Reading the interface between a minibinder and an Rv2179c-like exoribonuclease domain

The surface this binder covers is a patch of helices and loops, mixing hydrophobic side chains with polar and charged ones. It belongs to a 3'-5' exoribonuclease Rv2179c-like domain-containing protein from the FCB group.

Target sequence: MRNILIIDIETTGTKPGCKVLSIGAFGFNKEGQQVSFYERINPEQLAQEMFFDEDSTMEWWRKQDESVMLEAFGGEKGPAEVLSEFKQFFYKNFNPGRGSCKFTVWSCGIDFDFPILGELFARTGVSPLWKFWQQRDYRTIKELFPEVKANEGNVEKHNALEDAKAQMRGLRYFFGLQLAPAKSIQ

Starting minibinder, 93 residues: MGYYESDEEHDKMMKEVKEGGGDPTLYAAIYRQKTLRRKLKRYKERLKELKKSGAPKEDIEETKNAIKRTKEYKKNNYKQIKKKLKEFRKAKQ

Co-folded model of the target and the binder:
Amino acid sequence: MRNILIIDIETTGTKPGCKVLSIGAFGFNKEGQQVSFYERINPEQLAQEMFFDEDSTMEWWRKQDESVMLEAFGGEKGPAEVLSEFKQFFYKNFNPGRGSCKFTVWSCGIDFDFPILGELFARTGVSPLWKFWQQRDYRTIKELFPEVKANEGNVEKHNALEDAKAQMRGLRYFFGLQLAPAKSIQ
Amino acid sequence: MGYYESDEEHDKMMKEVKEGGGDPTLYAAIYRQKTLRRKLKRYKERLKELKKSGAPKEDIEETKNAIKRTKEYKKNNYKQIKKKLKEFRKAKQ
């Protein structure tokens, strides 16, 4: 596999403008090498930039195991620092500034991670790292092919990198189905 | 630089916030101050060891940079805890 990245985020809400607590990414770069990214963002520094929390999401976090909640909220770095590191990671592995880039970025689902990240980029002054037509929806694949979810394996659901890795396992299973021989028409 | 200088003080504040139904963000911020204090202490000890052992200049410089970053994170985090903890305590009148 080449030129593919799954992106997963942990958040304080479900709509653009909520806080992004962490960015996890896992995939295969333009050379076919396995690559990953994981950084947490200090939520107190997101409050300075007028991001919001959703009450239902915060109540959900209160119900999680203490270790899961402390991991999610424990970011030390500010958003500008984390996004600079993510930009460097992305450019090194996918070289998006060269025009005819063939990579795709995937999330579960496209209407959650990408709009929320887009607002974080905009408010932090970071230009988009990919084009909208390069976005792909892993949630749609799972809905169409229930066996894809079964092939994710066991995961820590509240660590964005481990979730991205599980999604890539499911996505690899799906691409294995695409390579299966078509049945003959009789 | 003084707020939450011991694990005992951090643990007392975390317990106060948890028992008072405080925000996960504030609870995690107090925990972060504890881990940053421990990390800073560990880096300072490592720097002493590297200098005493005659370690390469590059290793010494990396450790100095880690100390600088950890001090800055701790300073910023402390300011945010101070503000939020004051608000939390007022709400618990």

Every structure, gain, loss and tie described here is computed, not measured. Each design is built on, and compared with, the best one so far, called the template.

1. Binder Lys39, on helix 2, forms a salt bridge with target Glu76. Does p.Lys39Ala damage the interface? Yes, predicted binding suffers badly. No reliable binding position emerges, probably because alanine has neither the charge nor the reach to pair with the glutamate.

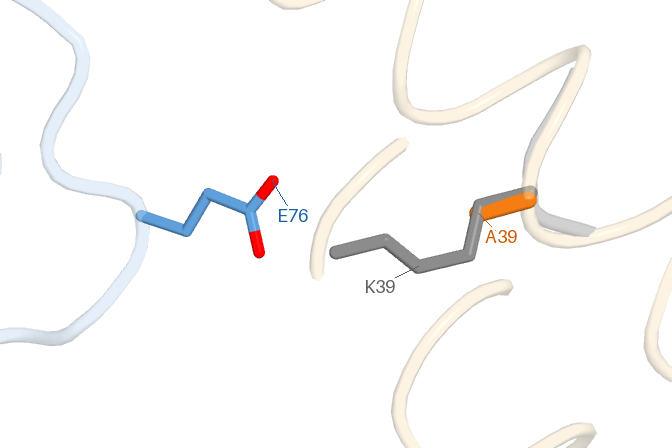
The p.Lys39Ala design is laid onto the template's pose beside target Glu76, with the old side chain gray, the new one orange and the target residue blue. In every panel, a dashed line is a polar contact in that particular model; the description keeps to bonds found in a majority of the models.

2. Binder Arg32, on helix 2, hydrogen-bonds to target Asn42 and the backbone of Phe73 and Gly75, and rests against Glu76. With p.Arg32Ile, does the binder become less sticky? Yes, it is predicted to be far less sticky. Its placement becomes uncertain, likely because isoleucine's side chain cannot make any of those hydrogen bonds.

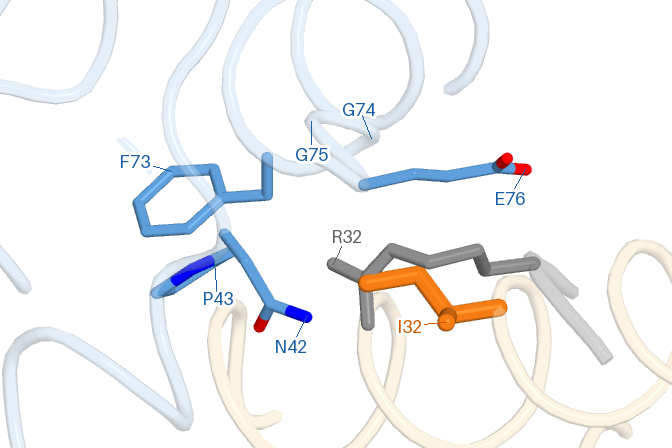
The p.Arg32Ile change is shown with target Asn42, Phe73, Gly75 and Glu76.

3. Binder Tyr31, on helix 2, leans on target Leu70. Should we expect p.Tyr31His to boost binding? Yes, a large boost is predicted, and this becomes the template. Histidine still meets Leu70, while binder Lys18 loses its salt bridge to target Glu66. These contacts do not explain the gain, though a smaller, polar ring may fit better.

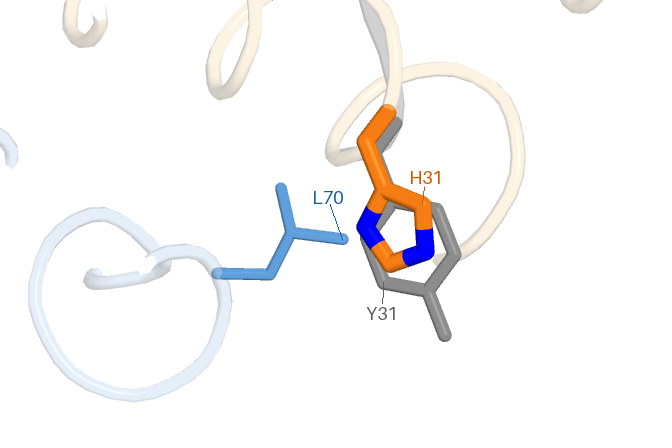
The p.Tyr31His change is shown beside target Leu70.

4. Binder His31 touches target Leu70, and binder Arg32 bonds to the target's Asn42 and backbone. On helix 3, binder Tyr73 lies against target Glu76 and hydrogen-bonds to Glu81. Is p.His31Phe/p.Arg32Gln/p.Tyr73Phe an improvement over the template? No, the prediction is a long step backward, with no convincing complex. Losing arginine's charged tip or tyrosine's hydroxyl could matter, but the effects cannot be separated.

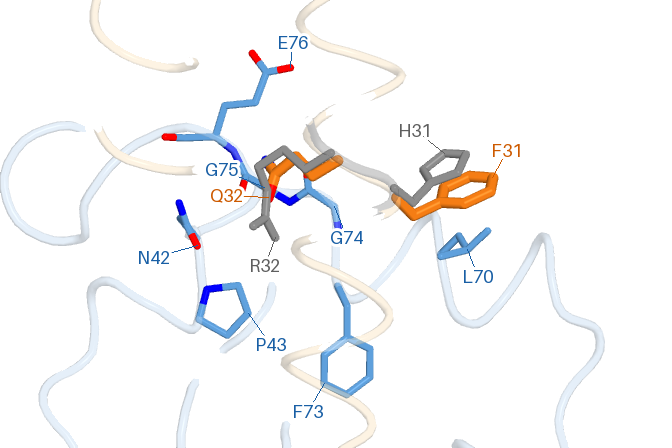
The p.His31Phe/p.Arg32Gln changes are laid onto the template's pose near target Asn42, Leu70, Phe73 and Glu76.

5. Binder Tyr27, on helix 2, hydrogen-bonds to target Glu66 and nestles against it, Met69 and Leu70; binder His31 and Arg32 make the contacts just described. What is the consequence of p.Tyr27Trp/p.His31Leu/p.Arg32Gln? Predicted binding is greatly reduced, and the binder cannot be placed reliably. Replacing Arg32 is again a suspect, although either other change may contribute.

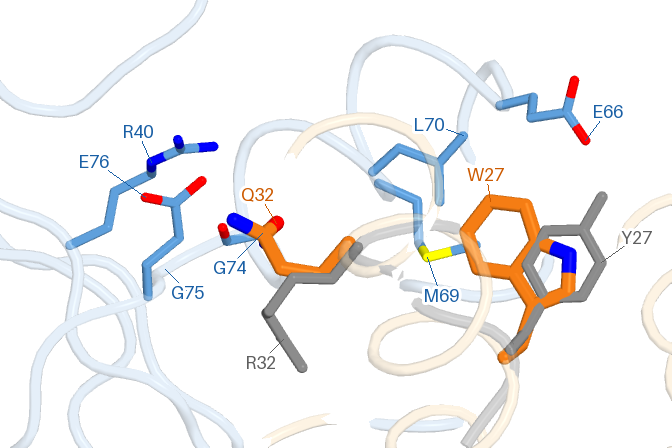
The p.Tyr27Trp/p.Arg32Gln changes are laid onto the template's pose near target Glu66, Met69, Leu70 and Glu76.

6. Binder His31 has target Leu70 as its partner. How does predicted affinity respond to p.His31Trp? It falls steeply, leaving no trustworthy arrangement of the two chains. Since histidine also outperforms tyrosine, this spot may have little tolerance for larger rings.

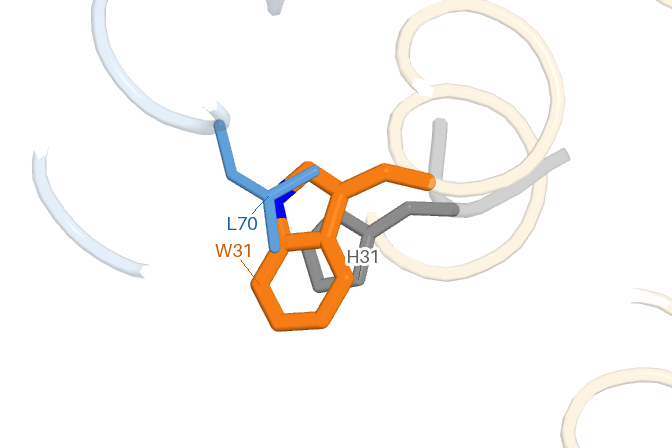
The p.His31Trp design is laid onto the template's pose beside target Leu70.

7. Binder Lys39 still pairs with target Glu76 in the template. Does p.Lys39Gly harm the interface? Yes, modelled binding suffers heavily. Glycine makes no lasting contact, binder Pro24 leaves target Met58, and binder Thr25 leaves target Pro43 and Glu44. New contacts, including a hydrogen bond from binder Thr35 to target Glu76, apparently cannot compensate. Alanine and glycine together suggest that the salt bridge matters.

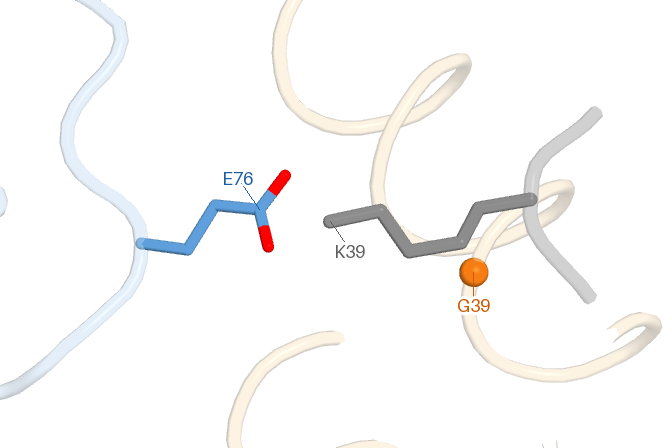
The p.Lys39Gly change is shown beside target Glu76.

8. Binder Ser6, in a loop, has no regular target partner. Binder Thr25, on helix 2, touches target Pro43 and Glu44, and binder Gln80, on helix 3, touches that same glutamate. Does p.Ser6Thr/p.Thr25Asp/p.Gln80Tyr make the binder less sticky? Yes, much less sticky in the prediction, with no dependable docking. Aspartate may be repelled by nearby target acids, though this design does not isolate it.

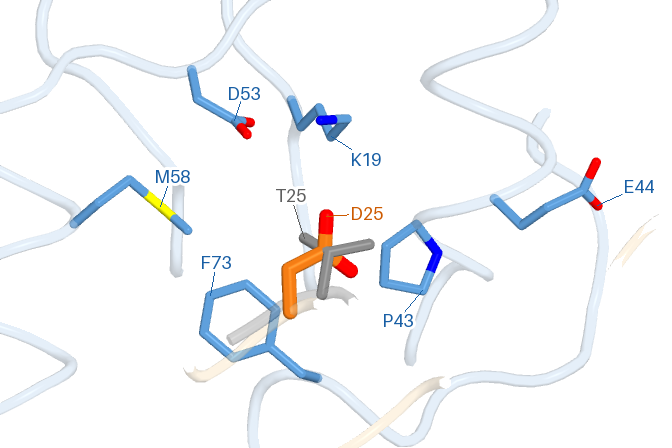
The p.Thr25Asp change is shown with target Pro43, Glu44, Asp53, Met58 and Phe73.

9. Binder Gln80 rests against target Glu44. Should we expect a boost from p.Gln80Ile? No, expect a decline. Isoleucine keeps that contact, but binder Thr25 shifts from target Glu44 to Phe73, which binder Pro24 releases. A branched hydrophobic side chain is plausibly a poor neighbour for this polar loop.

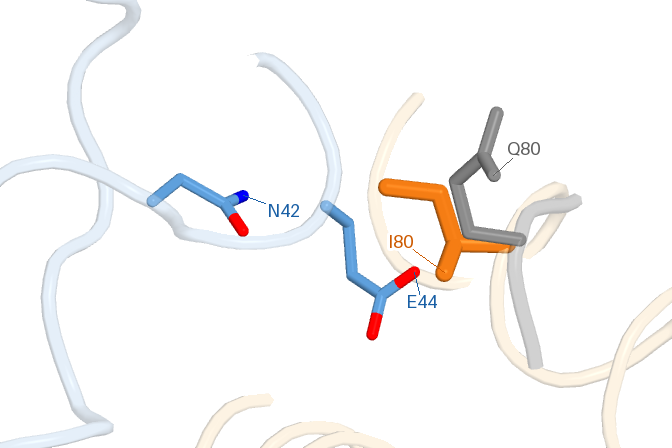
The p.Gln80Ile change is shown with target Asn42 and Glu44.

10. Binder Pro24, on helix 2, sits against target Met58, Arg62, Met69 and Phe73. Binder Lys18, on helix 1, now only grazes target Glu66, and binder Lys92, on helix 3, has no consistent contact. Does p.Lys18Gly/p.Pro24Ile/p.Lys92Gln improve on the template? Yes, it is a predicted improvement, and all three changes carry forward. Ile24 meets target Met58, Trp61, Arg62 and Phe73. Binder Arg32 and Tyr73 gain packing against target Asn42 and Lys77 respectively, while binder Thr25 loses target Pro43 and Glu44. Isoleucine may fill the hydrophobic patch better, but the credit belongs to the set.

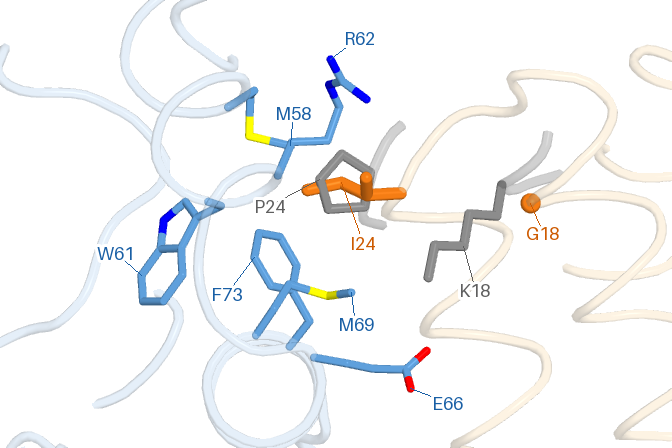
The p.Lys18Gly/p.Pro24Ile changes are shown with target Met58, Trp61, Arg62, Glu66, Met69 and Phe73.

11. Binder Ile24 occupies that patch, binder Thr25 touches target Phe73, and binder Arg32 keeps its hydrogen bonds. What does p.Ile24Asp/p.Thr25Asn/p.Arg32Asn do to binding? Computed binding is sharply reduced, and no credible complex forms. Putting a charge among hydrophobic residues and shortening the arginine are both plausible causes.

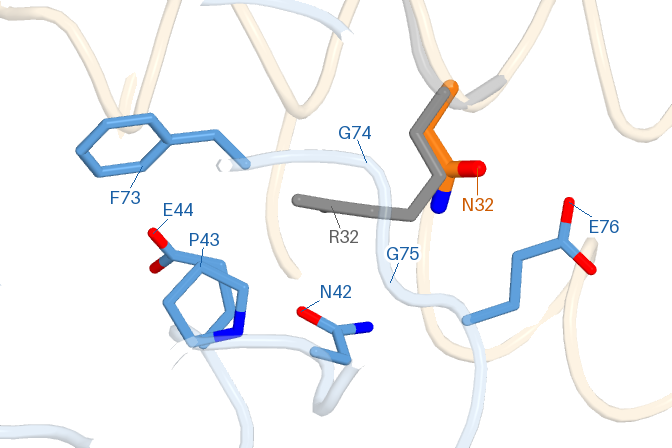
The p.Arg32Asn change is laid onto the template's pose near target Asn42, Phe73, Gly75 and Glu76.

12. Binder Gln80 still lies against target Glu44. How does predicted affinity move with p.Gln80Ser? It rises, and this design becomes the template. Serine keeps the Glu44 contact, and binder Asn77 gains a hydrogen bond to target Asn42. The small polar side chain may let helix 3 settle against the target loop.

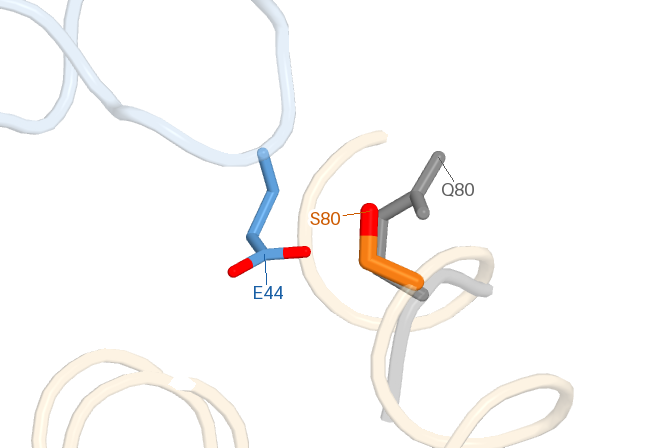
The p.Gln80Ser change is shown beside target Glu44.

13. Binder Thr25 now only brushes target Glu44, Asp53, Met58 and Phe73. Does p.Thr25Asp damage the interface? Yes, predicted binding suffers severely, and the binder's position becomes unclear. Acidic and hydrophobic neighbours probably make a negative charge costly, even where contact is light.

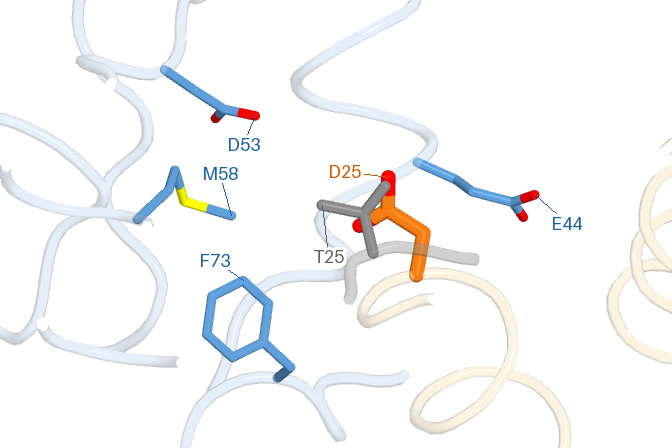
The p.Thr25Asp change is shown with target Glu44, Asp53, Met58 and Phe73.

14. Binder Ser80 touches target Glu44. With p.Ser80Asn, is the binder less sticky? Yes, it is predicted to be less sticky. Asparagine adds a hydrogen bond to Glu44, but binder Arg32 and Asn77 lose theirs to target Asn42, and binder Tyr73 stops packing against target Glu81. The local gain seems to cost more elsewhere.

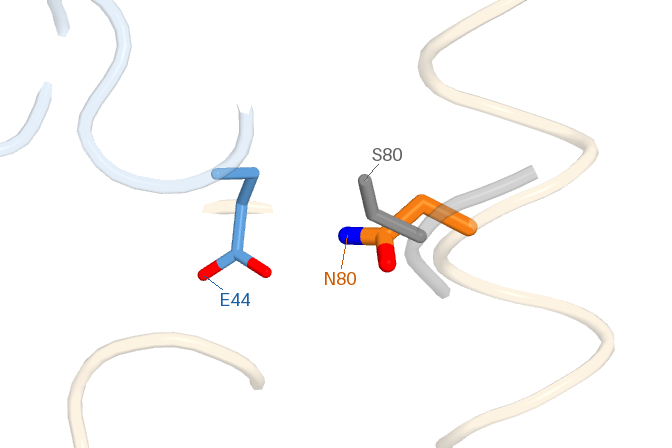
The p.Ser80Asn change is shown beside target Glu44.

15. Binder Arg69, on helix 3, just reaches target Glu81. Should we expect p.Arg69Lys to boost binding? No, expect about the same, so the template stays. Lysine forms a salt bridge with Glu81, but the pairing may only repay the cost of shedding water.

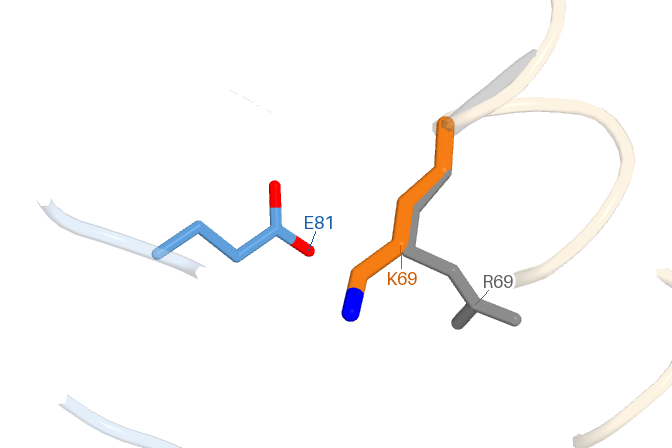
The p.Arg69Lys change is shown beside target Glu81.

The best overall is design 12, which carries p.Lys18Gly/p.Pro24Ile/p.Tyr31His/p.Gln80Ser/p.Lys92Gln. Its interface is modelled with confidence, and its predicted binding is far better than that of the starting design.

Final sequence: MGYYESDEEHDKMMKEVGEGGGDITLYAAIHRQKTLRRKLKRYKERLKELKKSGAPKEDIEETKNAIKRTKEYKKNNYKSIKKKLKEFRKAQQ

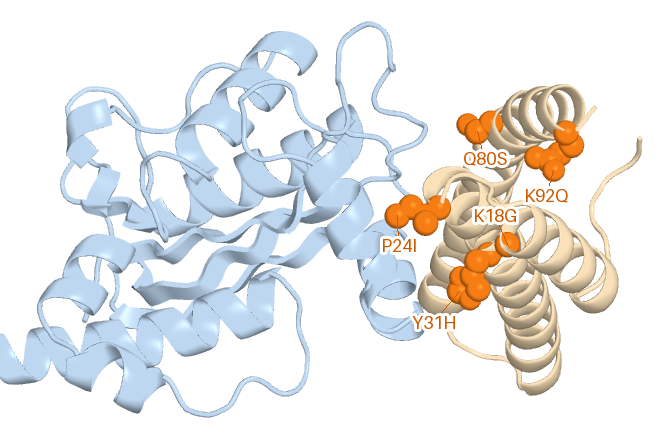
The final complex has the target in pale blue and the binder in pale orange, with side chains that differ from the start as orange spheres.

The predictions favor an interface carried by binder helix 2. They call for Arg32 to bond with the target's Asn42 and backbone, Lys39 to pair with target Glu76, and histidine at position 31 against target Leu70. In the best design, binder Ile24, Tyr27 and Ala28 cover the largely hydrophobic patch around target Met58, Met69 and Phe73, although none is tested alone.

On helix 3, the predictions favor a small polar serine at position 80. Around it, binder Tyr73, Asn77 and Lys84 supply polar partners for target Glu81, Asn42 and Glu44 respectively. They disfavor aspartate at binder position 25, larger rings at 31, isoleucine or longer amide side chains at 80, and any tested replacement of Arg32 or Lys39.